# Tuning a nanobody against thioredoxin, one change at a time

The target is thioredoxin from Halobacteriales: MTTDIETDASAPTEPVHVDGQSELNDAVADYDVVLADFYADWCGPCQMLEPVVEALAAETDAAVAKVDVDENQQLATAYGVRGVPTLVLFADGEQVEEIVGVQGEDELRSLVEQYTA

The starting nanobody, numbered sequentially rather than by an antibody scheme: QVQLQESGGGVVGPGGSLRLACAFSGRIDSNYAMAWFRQTPGEERDFVAAIRLSDGKASYGDFVEGRFTITRDNAKNTVNLQMNFLKPEDTADYYCAARDLSLYSLEYDYWGQGTQVTVSS

Backbone model:
Amino acid sequence: MTTDIETDASAPTEPVHVDGQSELNDAVADYDVVLADFYADWCGPCQMLEPVVEALAAETDAAVAKVDVDENQQLATAYGVRGVPTLVLFADGEQVEEIVGVQGEDELRSLVEQYTA
Amino acid sequence: QVQLQESGGGVVGPGGSLRLACAFSGRIDSNYAMAWFRQTPGEERDFVAAIRLSDGKASYGDFVEGRFTITRDNAKNTVNLQMNFLKPEDTADYYCAARDLSLYSLEYDYWGQGTQVTVSS
Repeated sequence: MTTDIETDASAPTEPVHVDGQSELNDAVADYDVVLADFYADWCGPCQMLEPVVEALAAETDAAVAKVDVDENQQLATAYGVRGVPTLVLFADGEQVEEIVGVQGEDELRSLVEQYTA
Repeated sequence: QVQLQESGGGVVGPGGSLRLACAFSGRIDSNYAMAWFRQTPGEERDFVAAIRLSDGKASYGDFVEGRFTITRDNAKNTVNLQMNFLKPEDTADYYCAARDLSLYSLEYDYWGQGTQVTVSS
């Protein structure tokens, strides 16, 4: 329970679900750094990555956007996502990194923090 | 052997409806997603709709705009595409495809031969 959420217009402290190109565009426009997590609920490696992206949302200034590829196949194709999990990092409205497959928390944090400073 | 066979294509006037069916056989089971794509000559295939066989979760291309509905009938090994409010720009060859979800890939491995839909002006 928190009593002081609205003092900062910065990124959410938990991952947010994104449905469709418009919602992803809004997140990328609204926040300086966005990490999009393309995942599927049938994907074991995606489940292993879940606590990592939750930690990044809570502990960095990046917004984390979760994209269910079975609900958003056209969006996944638009970003060239051919498998899950795939992470796409946006900085200042532009895609700056793509990470295919499971990645360690320290490596992802270092990458994200290059852009949130 | 996996085989996909489309049916239900034809000629219809603007605003009309058609129902496409894709019969599938072989090793396609609930670990698959089925999809429809369409293609006009000289263009790349466009994503139309997909459905997960296990639970019926569906996704649609933006141009569908609520006009098409994909459904599955696992007992009959078919996937259907109900197309309503058809427009001349919906004229294309429509292809059924299958994707094995257990491979963590979004690529479609199996394709039918297509069925033609023509919406005459």

Every structure here is a prediction, and every verdict on binding is drawn from those predictions, with nothing measured.

## 1. What does S59F do in the nanobody's CDR2?

Result: The variant is a better predicted binder and becomes the template. Ser59 lay against the target's Glu71 and hydrogen-bonded to its backbone. Phe59 gives up that bond but rests on both Asp70 and Glu71, and the broader contact may be what helps.

Elsewhere, the nanobody's Leu106 picks up the target's Trp42 and Val84, and its Glu107 meets the target's Arg82. The gain comes despite lost salt bridges from the nanobody's Arg52 to Asp41 and from its Lys57 to Asp41 and Asp68.

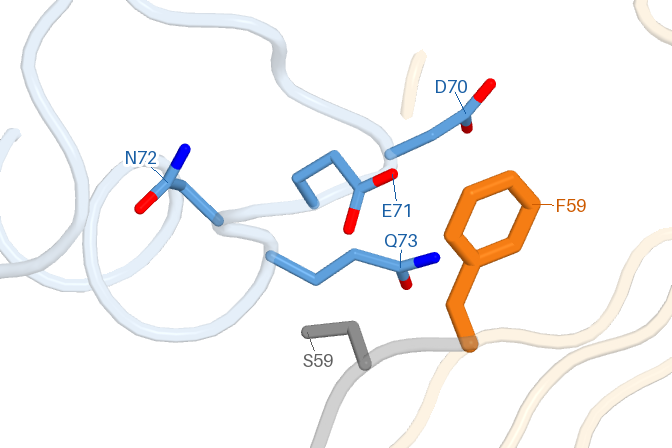
S59F beside the target's Asp70 and Glu71, with the old side chain in gray, the new one in orange and target residues in blue. Here and below, any dashes link polar atoms that lie close in one sampled model; the discussion ignores those that don't recur across predictions.

## 2. What happens when Y104F removes a hydroxyl from CDR3?

Result: Y104F gives a poorer predicted binder, so the template keeps tyrosine. Both rings sit against the target's Trp42, Cys43 and Pro45, and both residues make a backbone-to-backbone hydrogen bond with Val84. The nanobody's Arg52 even regains its bridge to Asp41. These contacts do not explain the decline.

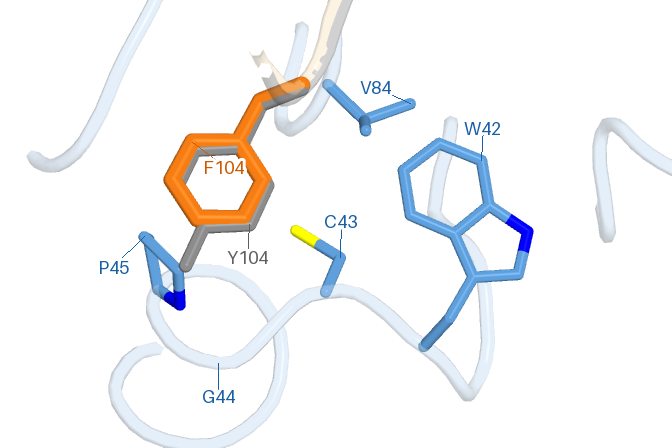
Y104F with the target's Trp42, Cys43, Pro45 and Val84.

## 3. How does the charge reversal R52E play out in CDR2?

Result: This is a much poorer predicted binder, and the change is dropped. Arg52 formed a salt bridge with the target's Asp70, whereas Glu52 puts a negative charge near that same carboxylate. Trading attraction for repulsion is the likely cost. The nanobody's Lys57 recovers its bridge to Asp41, but its Tyr108 loses a hydrogen bond to Gln73.

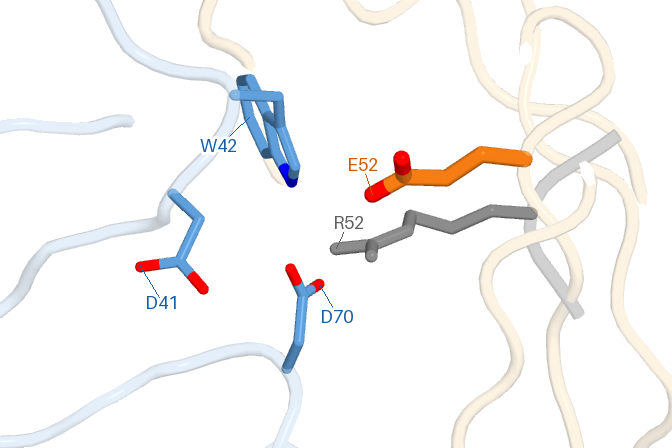
R52E near the target's Asp41, Trp42 and Asp70.

## 4. What does Y104R do in CDR3?

Result: Arginine makes a far poorer predicted binder, leaving the template unchanged. Arg104 holds the backbone bond to the target's Val84 and still touches Pro45, but loses tyrosine's contacts with Trp42 and Cys43. A charged side chain seems badly matched to this largely nonpolar patch.

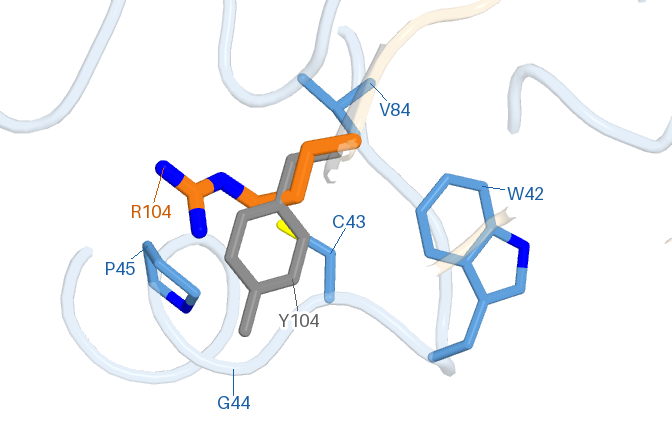
Y104R alongside the target's Trp42, Cys43, Pro45 and Val84.

## 5. And what about Y104M at the same position?

Result: The variant is a comparable predicted binder, and Tyr104 stays. Methionine reproduces the contacts with the target's Trp42, Cys43 and Pro45, along with the backbone bond to Val84. Its flexible, nonpolar chain can apparently stand in for the ring. That makes it hard to blame phenylalanine's result on the missing hydroxyl alone, since methionine has none either.

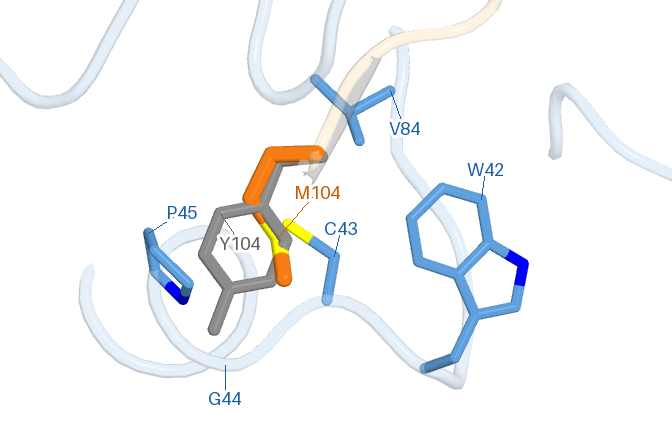
Y104M next to the target's Trp42, Cys43, Pro45 and Val84.

## 6. What follows when R99Q removes a charge from CDR3?

Result: A much poorer predicted binder emerges, and it is set aside. In the template, Arg99 makes a salt bridge with the target's Asp70, which the shorter, neutral glutamine cannot form. The variant has no reliably modelled binding position, so the lost bridge is only a possible cause.

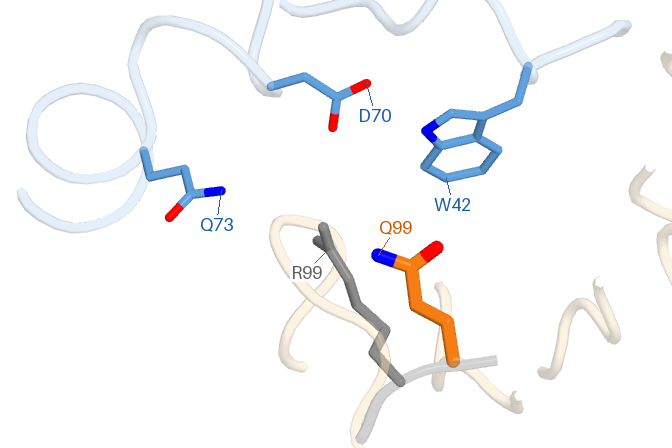
R99Q with the target's Trp42, Asp70 and Gln73.

## 7. How does R99K, which keeps the charge, compare with the template?

Result: It too is a far poorer predicted binder, so Arg99 remains. Lysine could in principle pair with the target's Asp70 as arginine does, yet the prediction cannot place this variant with confidence. Positive charge alone looks insufficient. Arginine's reach and its flat guanidinium group, which donates several hydrogen bonds, may matter more.

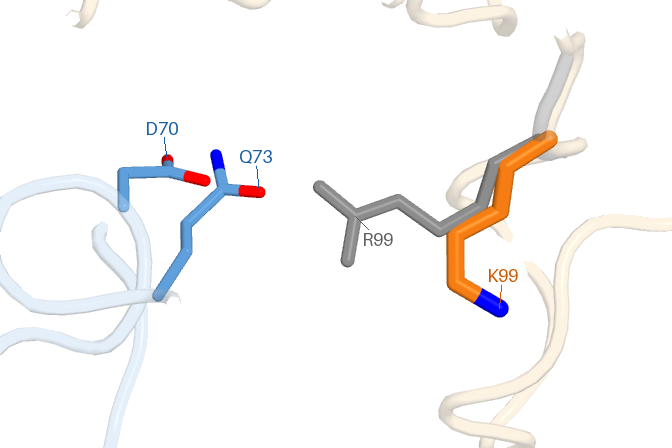
R99K laid onto the template's pose, near the target's Asp70 and Gln73.

## 8. What does L106Y do in CDR3?

Result: Tyrosine yields a much poorer predicted binder and is not kept. Leu106 nestles among the target's Trp42, Val69, Val81, Arg82, Gly83 and Val84, and its backbone hydrogen-bonds to that of Arg82. With tyrosine, no dependable arrangement of the complex appears. A long, rigid ring with a polar tip may not fit a space that suits branched leucine.

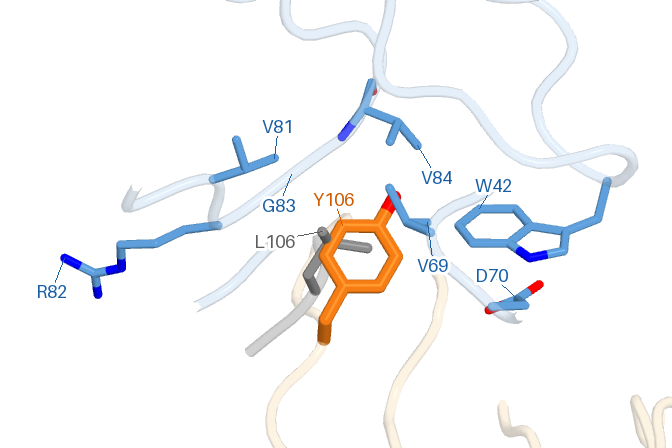
L106Y among the target's Trp42, Val69, Val81, Arg82, Gly83 and Val84.

## 9. What comes of enlarging a CDR2 residue with A50L?

Result: A50L makes a better predicted binder, and the template now carries both S59F and A50L. Ala50 only grazed the target's Gln73, and Leu50 lightly brushes Asp70 as well. The nanobody's Tyr104 gains contact with Val84, while its Arg99 loses the bridge to Asp70 and its Tyr108 loses the bond to Gln73.

Leucine may fill spare room and subtly reseat the loops, though such light contacts do not fully account for the gain.

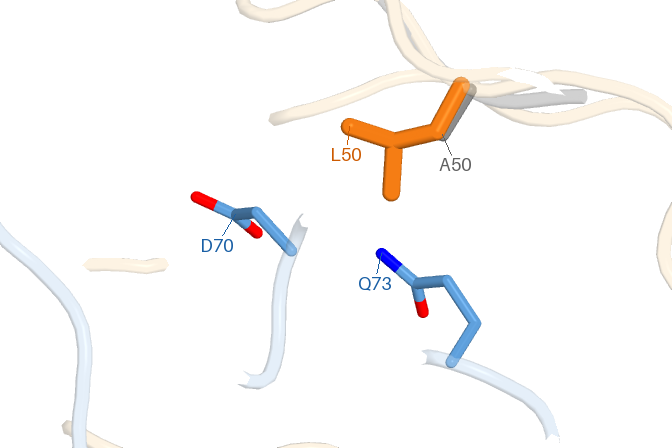
A50L beside the target's Asp70 and Gln73.

## 10. How does an acidic side chain, L106D, fare in CDR3?

Result: The variant is a far poorer predicted binder, and the template holds. Leucine's contacts with the target's Val69, Val81, Val84 and their neighbors give way to a complex too uncertain to read. Aspartate has a similar branched shape, but shielding its charge from water among nonpolar groups would probably be costly.

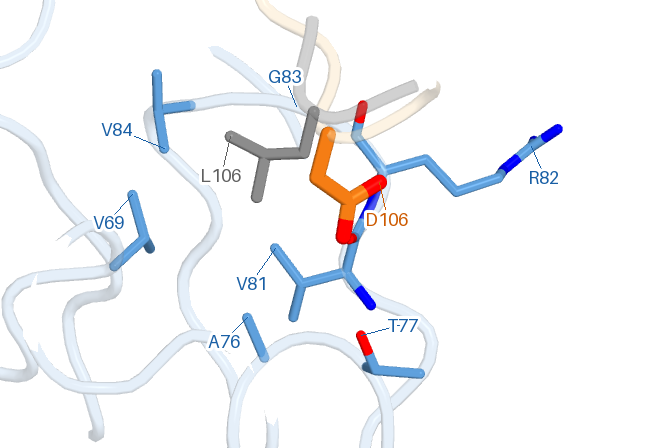
L106D laid onto the template's pose, with the target's Val69, Val81, Arg82 and Val84.

## 11. What if L106G removes that side chain altogether?

Result: Glycine also gives a much poorer predicted binder and is discarded. It could in principle keep leucine's backbone bond to the target's Arg82, but it offers no side chain to the surrounding valines and makes the loop more flexible. No convincing complex is modelled. Together, the three substitutions suggest that this site needs both leucine's size and its nonpolar character.

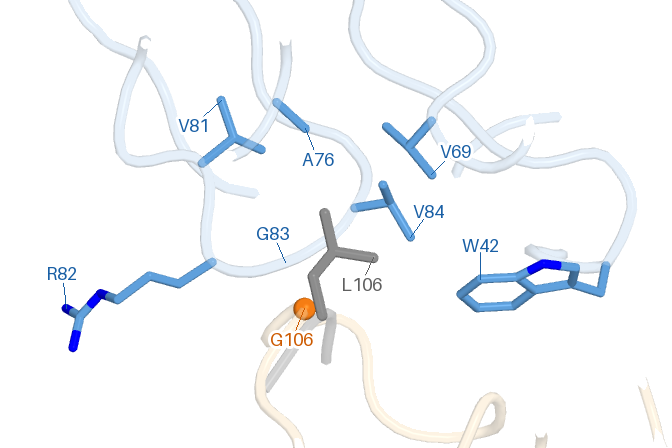
L106G laid onto the template's pose, with the target's Trp42, Val69, Val81, Arg82 and Val84.

## 12. What is the effect of S105P in CDR3?

Result: Proline produces a far poorer predicted binder, so serine stays. Ser105 only skims the target's Trp42, Arg82 and Gly83, yet replacing it leaves the nanobody's placement uncertain. It lies between the nanobody's Tyr104 and Leu106, whose backbones both bond to the target. Proline's restricted backbone angles might disturb that pairing.

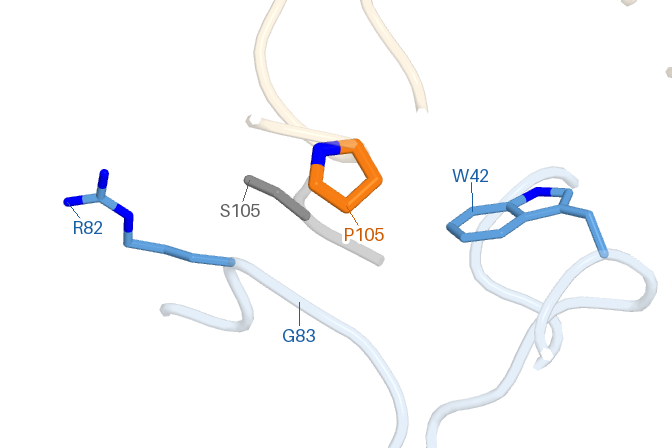
S105P near the target's Trp42, Arg82 and Gly83.

## 13. What happens when L50F puts a ring into CDR2?

Result: Compared with the template, this is a poorer predicted binder, and Leu50 is retained. Phe50 presses against the target's Asp70 and Gln73, which leucine only brushed. The nanobody's Arg99 and Tyr108 recover their links to Asp70 and Gln73, respectively.

However, its Leu106 loses contact with Trp42 and Val84, and its framework residue Asp46 loses a hydrogen bond to Gln74. The bulkier ring may improve local contact at the expense of the fit elsewhere.

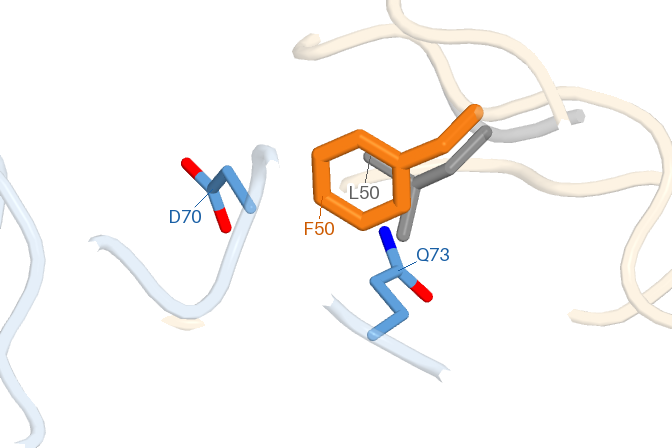
L50F with the target's Asp70 and Gln73.

## 14. How does L101F fare in CDR3?

Result: The change gives a much poorer predicted binder and is not carried forward. Leucine and phenylalanine both lie against the target's Trp42, and the nanobody's Arg99 regains its bridge to Asp70. An aromatic partner might seem natural for tryptophan, and the contacts leave this large drop unexplained.

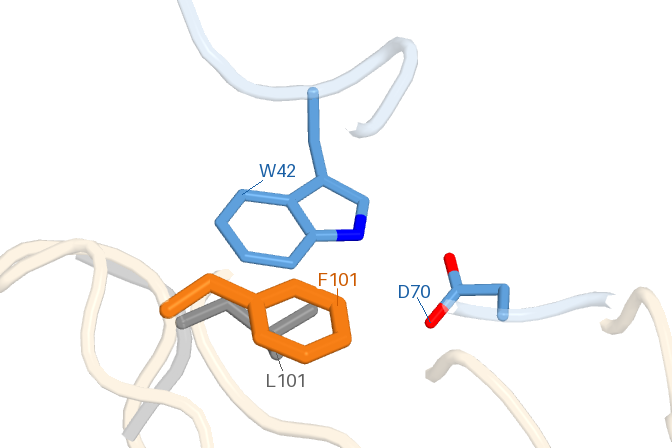
L101F beside the target's Trp42 and Asp70.

## 15. What does F59L do in CDR2?

Result: With leucine, the nanobody is a far poorer predicted binder, so Phe59 stays. The ring covered the target's Asp70 and Glu71, while the leucine variant cannot be positioned reliably. Being nonpolar is apparently not enough, and a broad, flat face may be what suits this surface. Serine, though smaller still, had a hydrogen bond to offer that leucine's side chain cannot make.

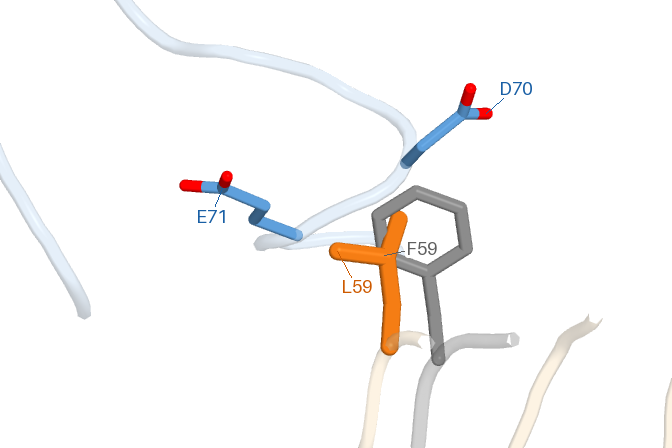
F59L next to the target's Asp70 and Glu71.

## 16. How does a small, neutral residue, R52S, do in CDR2?

Result: R52S is a much poorer predicted binder and is rejected. In the current template, Arg52 bridges to the target's Asp41 and Asp70 and leans on Trp42. Serine makes no lasting contact with the target.

The nanobody's Lys57 picks up Asp41 and its Ser105 bonds to the backbone of Arg82, while its Asp46 loses the bond to Gln74. Since both serine and glutamate fare badly, arginine's own interactions probably matter, beyond simply avoiding repulsion.

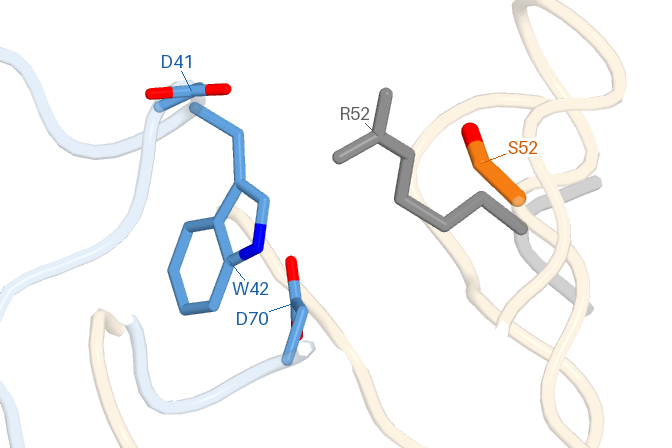
R52S with the target's Asp41, Trp42 and Asp70.

## 17. What comes of S105L in CDR3?

Result: Leucine makes a poorer predicted binder, and the template is unchanged. Like serine, it only grazes the target's Arg82 and Gly83, and it gives up the faint contact with Trp42. The nanobody's Glu107 also loses touch with Arg82. The added bulk finds no new surface and may nudge the loop out of place.

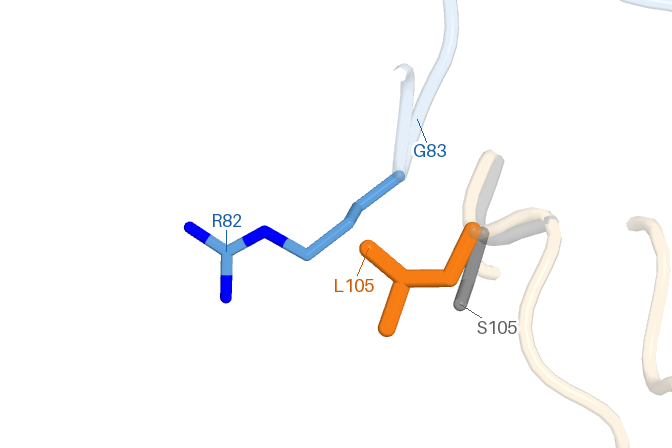
S105L near the target's Arg82 and Gly83.

## 18. What does R99P do in CDR3?

Result: This variant is a far poorer predicted binder, so arginine is kept. In the current template, Arg99 hydrogen-bonds to the target's Gln73 rather than pairing with Asp70. Proline cannot supply that bond and also constrains the backbone. Either could contribute, but the modelled complex is too uncertain to tell.

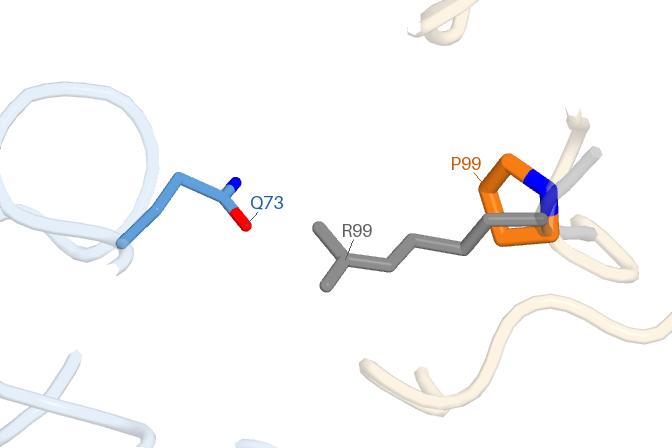
R99P with the target's Gln73.

## 19. How does L50E play out in CDR2?

Result: Glutamate gives a much poorer predicted binder and is not adopted. Where leucine lightly touched the target's Asp70 and Gln73, Glu50 brings a negative charge close to Asp70. The nanobody's Arg99 regains its bridge to Asp70, but its Arg52 loses contact with Trp42. As with R52E, repulsion is the likely explanation.

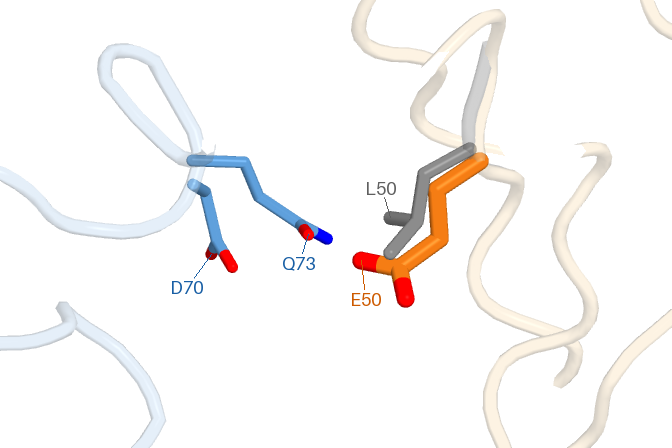
L50E beside the target's Asp70 and Gln73.

## What this target wants from a binder

The best design combines S59F and A50L. It is a far better predicted binder than the starting nanobody, and its interface is modelled with confidence.

Its sequence is: QVQLQESGGGVVGPGGSLRLACAFSGRIDSNYAMAWFRQTPGEERDFVALIRLSDGKAFYGDFVEGRFTITRDNAKNTVNLQMNFLKPEDTADYYCAARDLSLYSLEYDYWGQGTQVTVSS

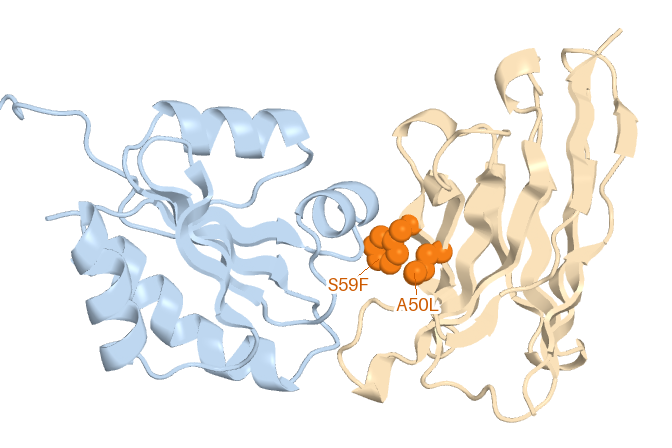
The whole final complex, with the target in pale blue, the nanobody in pale orange and the side chains changed by S59F and A50L as orange spheres.

Around the target's Trp42 and nearby valines, the predictions favor well-fitted, largely nonpolar side chains from CDR3. The nanobody's Leu106 sits among Val69, Val81 and Val84, and its Leu101 rests on Trp42. Its Tyr104 covers Trp42, Cys43, Pro45 and Val84, a position where methionine did about as well in an earlier template. Backbone bonds from positions 104 and 106 to the target's Val84 and Arg82 secure this stretch, with small Ser105 preferred between them.

Around the target's Asp70, the predictions favor arginine at nanobody position 52, bridging Asp41 and Asp70, and at position 99, where it bonds to Gln73 and where even lysine fared badly. They also favor a flat phenylalanine at 59, over Asp70 and Glu71, and a medium-sized leucine at 50. The nanobody's Asp46, Phe47 and Glu107 complete the interface against Gln74, Gln73 and Arg82, respectively, though none was varied.

The predictions disfavor acidic side chains near the target's Asp70, as well as arginine at nanobody position 104 and aspartate or glycine at 106. They also count against proline at 99 or 105, and against rings in place of the leucines at 50, 101 and 106.